The target is toluene monooxygenase from a SAR202 cluster bacterium.

Target sequence: MADFPLAVLLQGDYGYKVVVVDDQDTMANVILKAREQLEGVLVKKAPKDTEFKIRVQGEEEMLPENLTVKAAKFKELESVQILRVNSS

Starting nanobody, numbered sequentially along the chain: QVQLQESGGGLVQAGDSLRLSCAASGRTFSLYSMGWFRQAPGKEREFVAASEFFGDPPDSVKGRFTISRNNAKNTVYLQMNSLKPEDTAVYYCVALVPILKPGLPPGVYSIYWGQGTQVTVSS

Backbone model:
């Protein structure tokens, strides 16, 4: 387990913020950590049931929830977007 | 807003040493987490050294490159020893600047990059 810095854009934020996660964190864990640190102060809290997905900046495909940071082979300070899934 | 300016790059021969400097703006430099990355032509940007948050340096630079800082001068350094042609790259300074707001949990940073300084190592 090792600290891993990610550049995160949580939907609703003005720009990317660096959040330090663990290289064993899954994408689901990364989303939760980012929301816990950013919602309520920097980003308005999403409704309770809101589902989020995560992707690398510049790519359209969302990453699987159970993929780890290590398995994703992110570069240090990789830019990722955490976006609400349309609930229609 | 933080500005970073690297200096000290240039052309050197294999085996030489070189020290890069990065001057940062801002009143809270002692709180910044500073690091160095490099990018060779046609390659992805590569982590080189940092004061914290990053893992071990890559094997390609292990034992040869050392980060240090002088908080009174708002400056971070990269000492590069036993340089090899494979070290040829643009070297970038990075600063992770803590965001300090009431109600915000610690551990969130803004990121700033310098413009880069070219290091060329001839064989």

All structures and binding outcomes here are computed, not measured.

Phe54Arg with Gly103Leu: a worse binder, by prediction. In the starting design, Phe54 of CDR2 rests against target Pro5, Glu76 and Leu77, while Gly103 of CDR3 grazes target Val41. The variant has no reliable pose. Losing aromatic packing may be responsible, but neither mutation is tested alone.

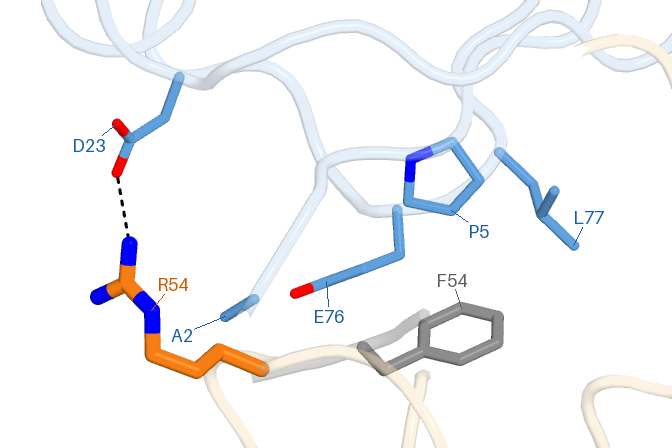
Phe54Arg near target Pro5, Glu76 and Leu77, with the old side chain gray, the new one orange and target residues blue. The close-ups each come from a single predicted structure, whose polar contacts are dashed; the text counts only contacts that most of the models share.

In this binder, Tyr109Phe with Ile111Ala is predicted to reduce binding greatly. In CDR3, Tyr109 packs against target Val18 and shares a backbone hydrogen bond with it, while Ile111 touches target Val18 and Leu77. The variant cannot be placed confidently. Phenylalanine removes a hydroxyl and alanine removes nonpolar bulk, and either loss could matter.

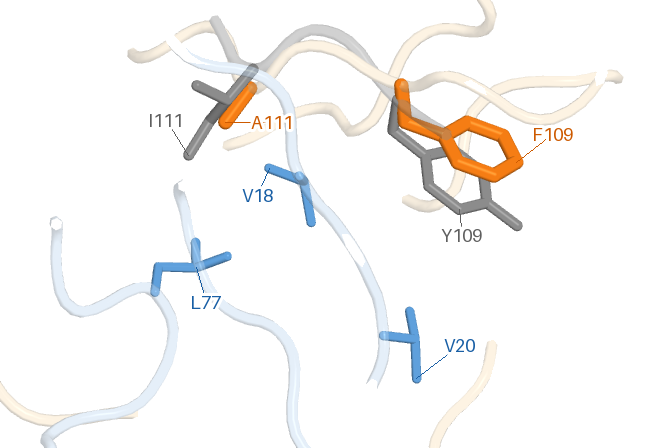
Tyr109Phe and Ile111Ala, overlaid on the earlier pose beside target Val18, Val20 and Leu77.

The complex bearing Leu96Phe, Gly103Ile and Tyr109His is expected to be far looser than with the incumbent, the best design so far. Binder Leu96 and Tyr109 both originally contact target Val18. Enlarging one and making the other more polar may spoil that fit, although no dependable pose shows how.

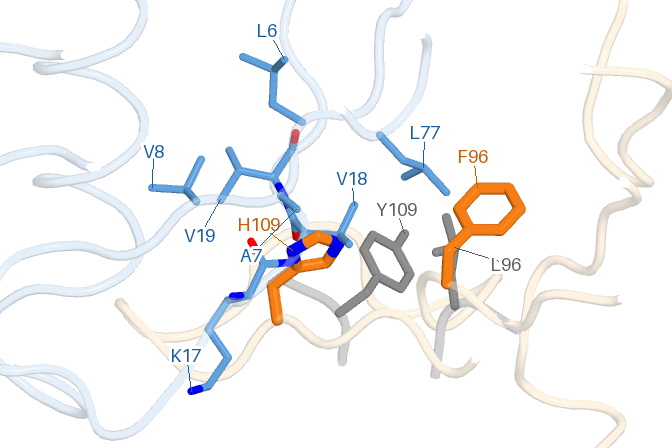
Tyr109His and Leu96Phe on the earlier pose, near target Lys17, Val18 and Val19.

Lys101Pro is flagged as probably indistinguishable from the incumbent in modelled binding. The CDR3 lysine lies against target Val41 and Leu42, whereas proline makes no steady contact. Binder Leu104 also loses target Val41, and binder Tyr109 its packing against target Val18. These contacts appear dispensable here, but the mutation is not kept.

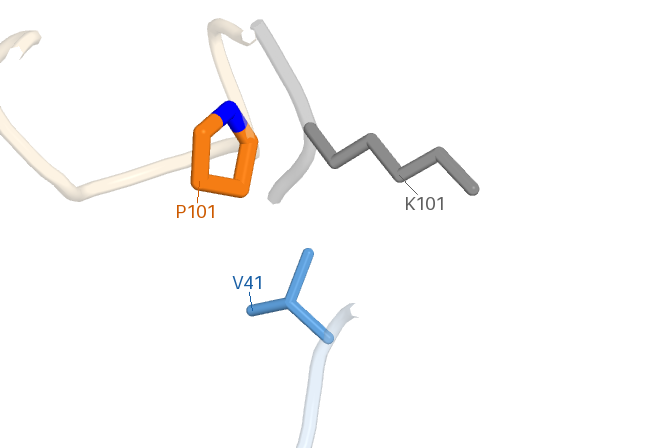
Lys101Pro near target Val41, with the old binder overlaid on the new pose.

For Pro102Val with Val108His, the predicted effect on binding is strongly unfavorable. In CDR3, Pro102 only brushes target Val41, but Val108 nestles among target Lys17, Gln37 and Leu38. No convincing pose emerges. Histidine may be too large or polar for that site, and removing proline may loosen the loop.

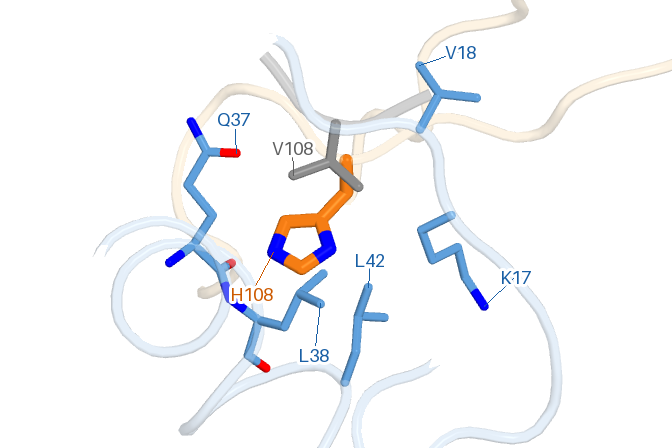
Val108His on the earlier pose, among target Lys17, Gln37 and Leu38.

Tyr109Asp: a far worse binder in the prediction, with no trustworthy pose. This single mutation isolates binder position 109. Aspartate retains the backbone atoms that bond to target Val18, so the likely problem is a short, charged side chain replacing an aromatic ring on a nonpolar surface.

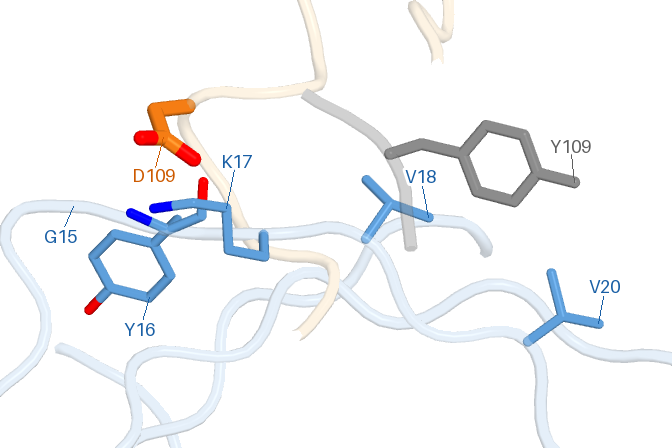
Tyr109Asp on the earlier pose, beside target Lys17, Val18 and Val20.

In this binder, Phe53Trp with Leu96Asp sharply reduces predicted binding. The incumbent sets CDR2 Phe53 against target Val20 and CDR3 Leu96 against target Val18. The variant's placement is uncertain. Tryptophan could crowd the first valine, while aspartate would be costly to bury against the second.

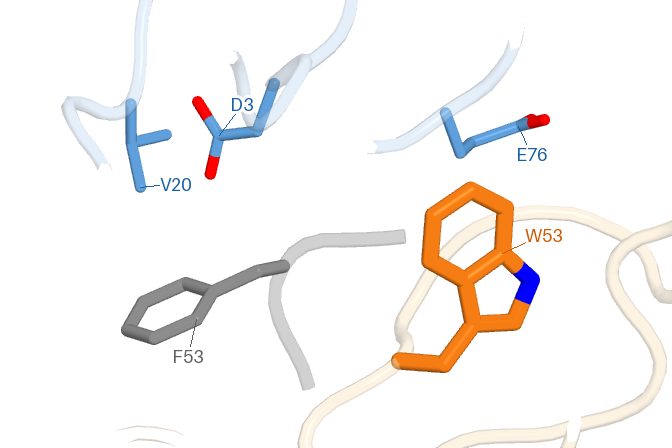
Phe53Trp on the earlier pose, near target Asp3, Val20 and Glu76.

With Ile99Glu and Gly103Arg, the modelled complex is likely far looser than the incumbent's. Binder Ile99 originally packs against target Lys17, and binder Gly103 skims target Val41. Glutamate might seem a natural partner for lysine, yet no reliable pose results. Nonpolar contact may matter more here, or arginine may disturb CDR3.

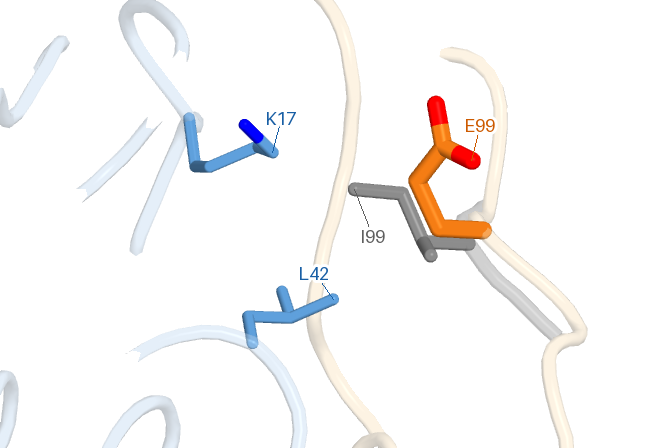
Ile99Glu on the earlier pose, beside target Lys17 and Leu42.

Leu96Arg, Leu104Glu and Tyr109Asp are flagged together as probably far looser than the incumbent in computed binding. They put charges on CDR3 positions that covered target Val18, Val41 and Leu42, and the pose becomes uncertain. Tyr109Asp is damaging alone, so this design says little about the other two.

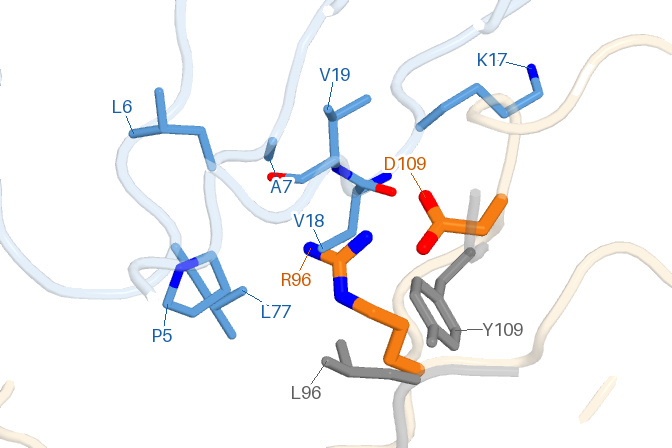
Leu96Arg and Tyr109Asp on the earlier pose, near target Val18 and Leu77.

For Val108Tyr with Ile111Ala, the computed effect on binding is strongly unfavorable. Tyrosine may overfill the site beside target Lys17, Gln37 and Leu38, while alanine may leave a gap at target Val18 and Leu77. No dependable pose settles the matter, and the starting design remains the incumbent.

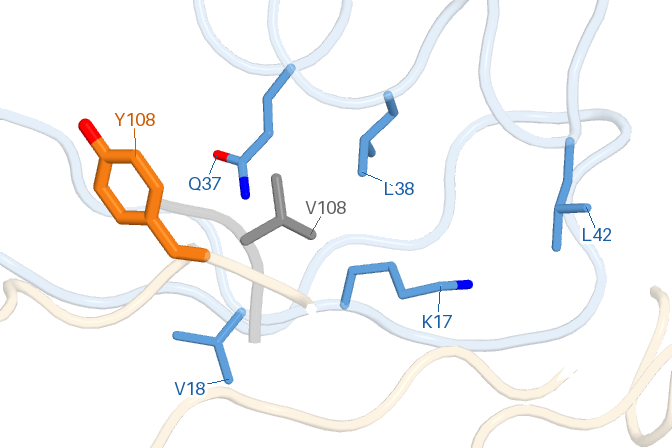
Val108Tyr among target Lys17, Gln37 and Leu38.

Glu52Lys with Phe53Gly: a better binder, by prediction. In CDR2, position 52 has no steady target contact before or after. Phe53 packed against target Val20, whereas glycine lightly touches target Asp3, Phe4, Pro5 and Val20. Binder Gly107 gains a backbone hydrogen bond with that valine, although binder Lys101, Leu104 and Tyr109 lose packing against target Leu42, Val41 and Val18, respectively. Removing the ring may let CDR3 settle along the target strand, but the credit belongs to the pair. Both are carried forward.

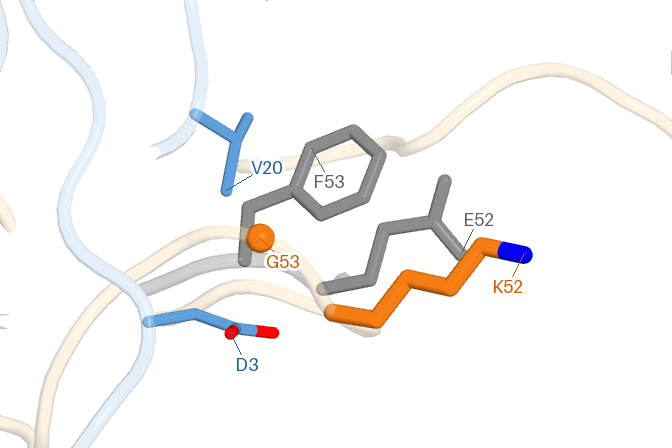
Phe53Gly and Glu52Lys, with target Asp3 and Val20.

In this new incumbent, Gly55Asn greatly reduces predicted binding. The CDR2 glycine shares a backbone hydrogen bond with target Asp3. With asparagine the pose shifts, leaving that residue just brushing target Leu42. Target Val20 loses both its bond to binder Gly107 and its packing with binder Tyr109. Glycine's small size or backbone freedom may be needed here.

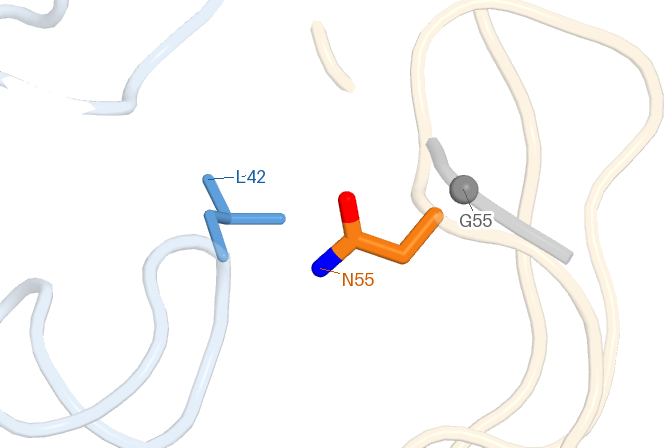
Gly55Asn near target Leu42, with the old binder overlaid on the new pose.

The complex bearing Asp56Asn is predicted to be about as tight as the incumbent's. Either residue at this CDR2 position only grazes target Glu76, which may explain why removing the negative charge matters little. The mutation is not kept.

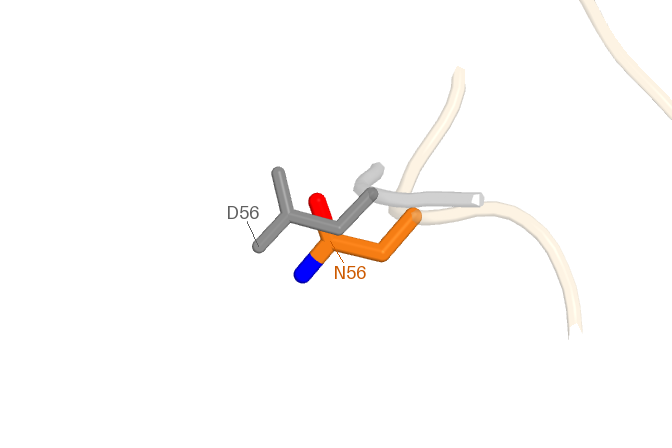
Asp56Asn, with no target residue close enough to draw.

Asp56Glu with Tyr109Met is flagged as probably far looser than the incumbent in modelled binding. Binder Asp56 scarcely reaches target Glu76, whereas binder Tyr109 bonds to the backbone of target Val18 and now lies against target Val20. The variant has no reliable placement. Loss of the ring is a plausible cause, though it is not isolated.

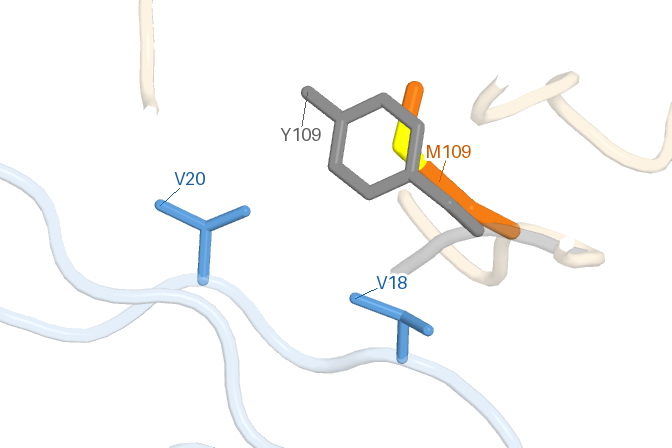
Tyr109Met on the earlier pose, beside target Val18 and Val20.

For Gly107Asn, the predicted effect on binding is favorable. This CDR3 residue keeps its backbone bond with target Val20 and adds a hydrogen bond, involving backbone, to target Gln37. That helix residue also gains a hydrogen bond from binder Ile99 and packing from binder Lys101. Together these apparently outweigh the contact lost between binder Phe54 and target Glu76. Asn107 joins the incumbent.

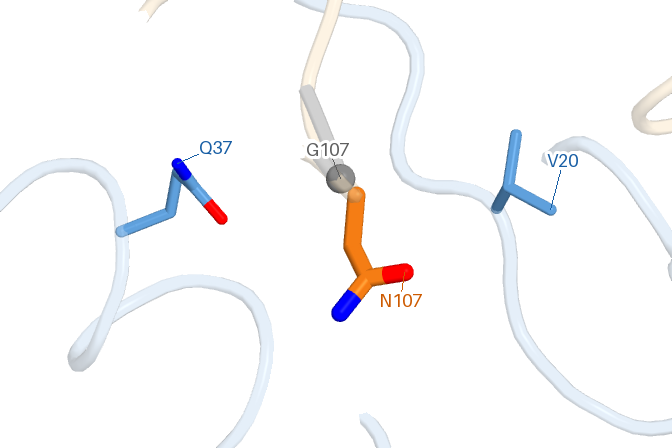
Gly107Asn beside target Val20 and Gln37.

Leu100Ala, Val108Trp and Ile111Met: a far worse binder, as computed. In the incumbent's CDR3, Leu100 skims target Gln37 and Val41, Val108 fits among target Lys17, Val19, Gln37 and Leu38, and Ile111 spans target Val18 and Leu77. No credible pose remains. Crowding at 108 would fit the histidine and tyrosine results too, although each came with other mutations.

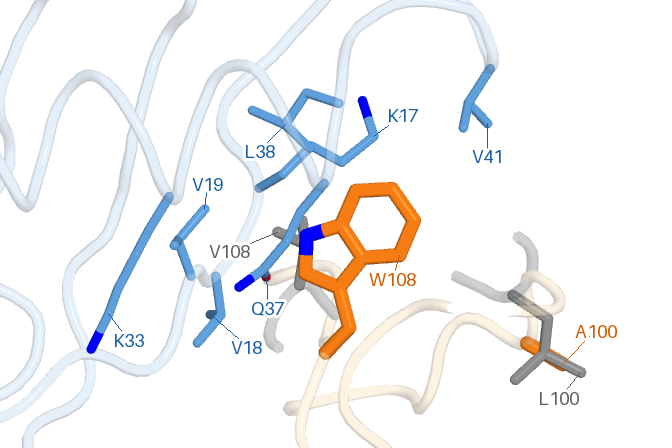
Val108Trp and Leu100Ala, near target Lys17, Val19, Gln37, Leu38 and Val41.

In this binder, Asp56Asn with Leu100Pro reduces predicted binding. Binder position 56 has no steady contact either way, and Pro100 retains only a light touch on target Val41. Target Gln37 loses hydrogen bonds with binder Ile99 and Asn107 and packing with binder Leu104. It gains a bond with binder Pro105 and packing with Asn107, while binder Gly55 bonds to target Glu76. The exchange seems a poor one, and both mutations are dropped.

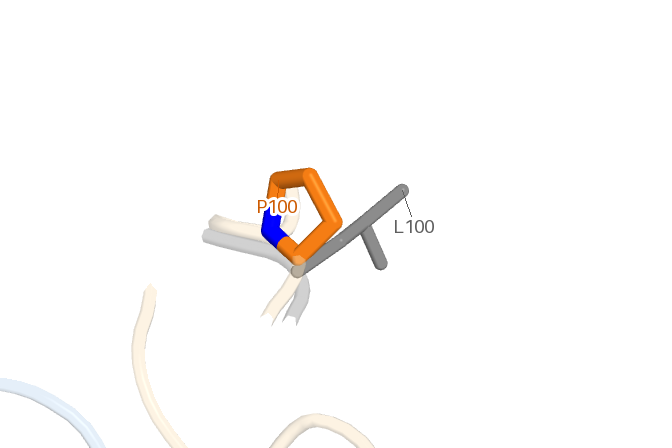
Leu100Pro, with no target residue near enough to show.

The complex bearing Ser30Asn, Pro57Gly and Leu100Pro is expected to be tighter than the incumbent's. Positions 30 in CDR1 and 57 in CDR2 make no steady target contact before or after, and Pro100, like leucine, brushes target Gln37 and Val41. Binder Phe54 gains packing against target Glu76 and Leu77, perhaps because Gly57 relaxes CDR2. The mutated residues' own contacts do not explain the gain, and Leu100Pro also appears in a worse design. All three are kept.

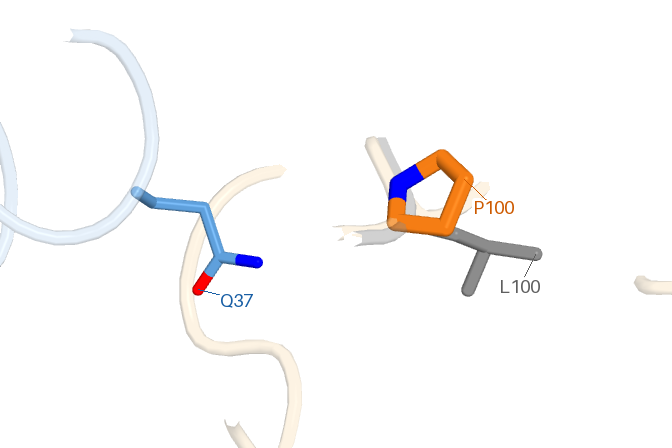
Leu100Pro beside target Gln37.

The best design combines Ser30Asn, Glu52Lys, Phe53Gly, Pro57Gly, Leu100Pro and Gly107Asn. It has a confidently modelled interface and is predicted to bind far better than the start.

Final sequence: QVQLQESGGGLVQAGDSLRLSCAASGRTFNLYSMGWFRQAPGKEREFVAASKGFGDGPDSVKGRFTISRNNAKNTVYLQMNSLKPEDTAVYYCVALVPIPKPGLPPNVYSIYWGQGTQVTVSS

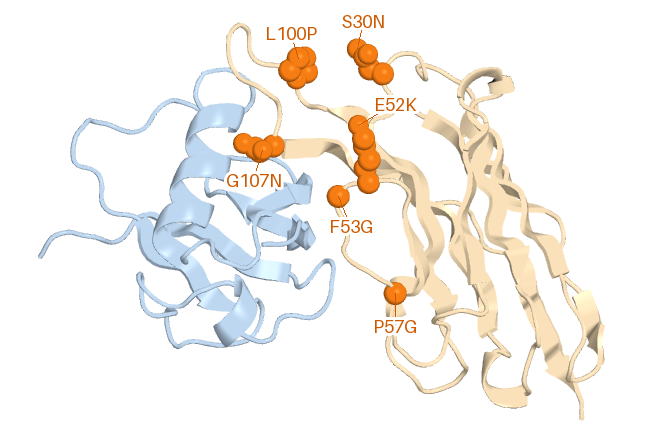
The final complex, with the target pale blue, the binder pale orange and side chains that differ from the start as orange spheres.

The predictions favor a binder whose CDR3 backbone pairs with the target strand, Asn107 with target Val20 and Tyr109 with target Val18. Around those bonds they favor largely nonpolar side chains: tyrosine at 109, compact valine at 108, Leu96 and Ile111 over target Val18, and Ile99 against target Lys17 and Leu42. Binder Ile99, Lys101, Leu104 and Asn107 engage the target helix at Gln37, and Lys101 also bonds to the backbone of target Glu36 and Glu39.

The target loop at Glu76 and Leu77 is covered by aromatic binder residues, Phe54 and framework Phe37, Phe47 and Trp113, while binder Glu44 forms a salt bridge with target Lys75. In CDR2, the predictions favor keeping Gly55 and pairing Gly53 with Lys52. They disfavor aspartate at 109 and, on the less certain evidence of combined mutations, bulk at 108, alanine at 111 and new charges on the nonpolar contacts.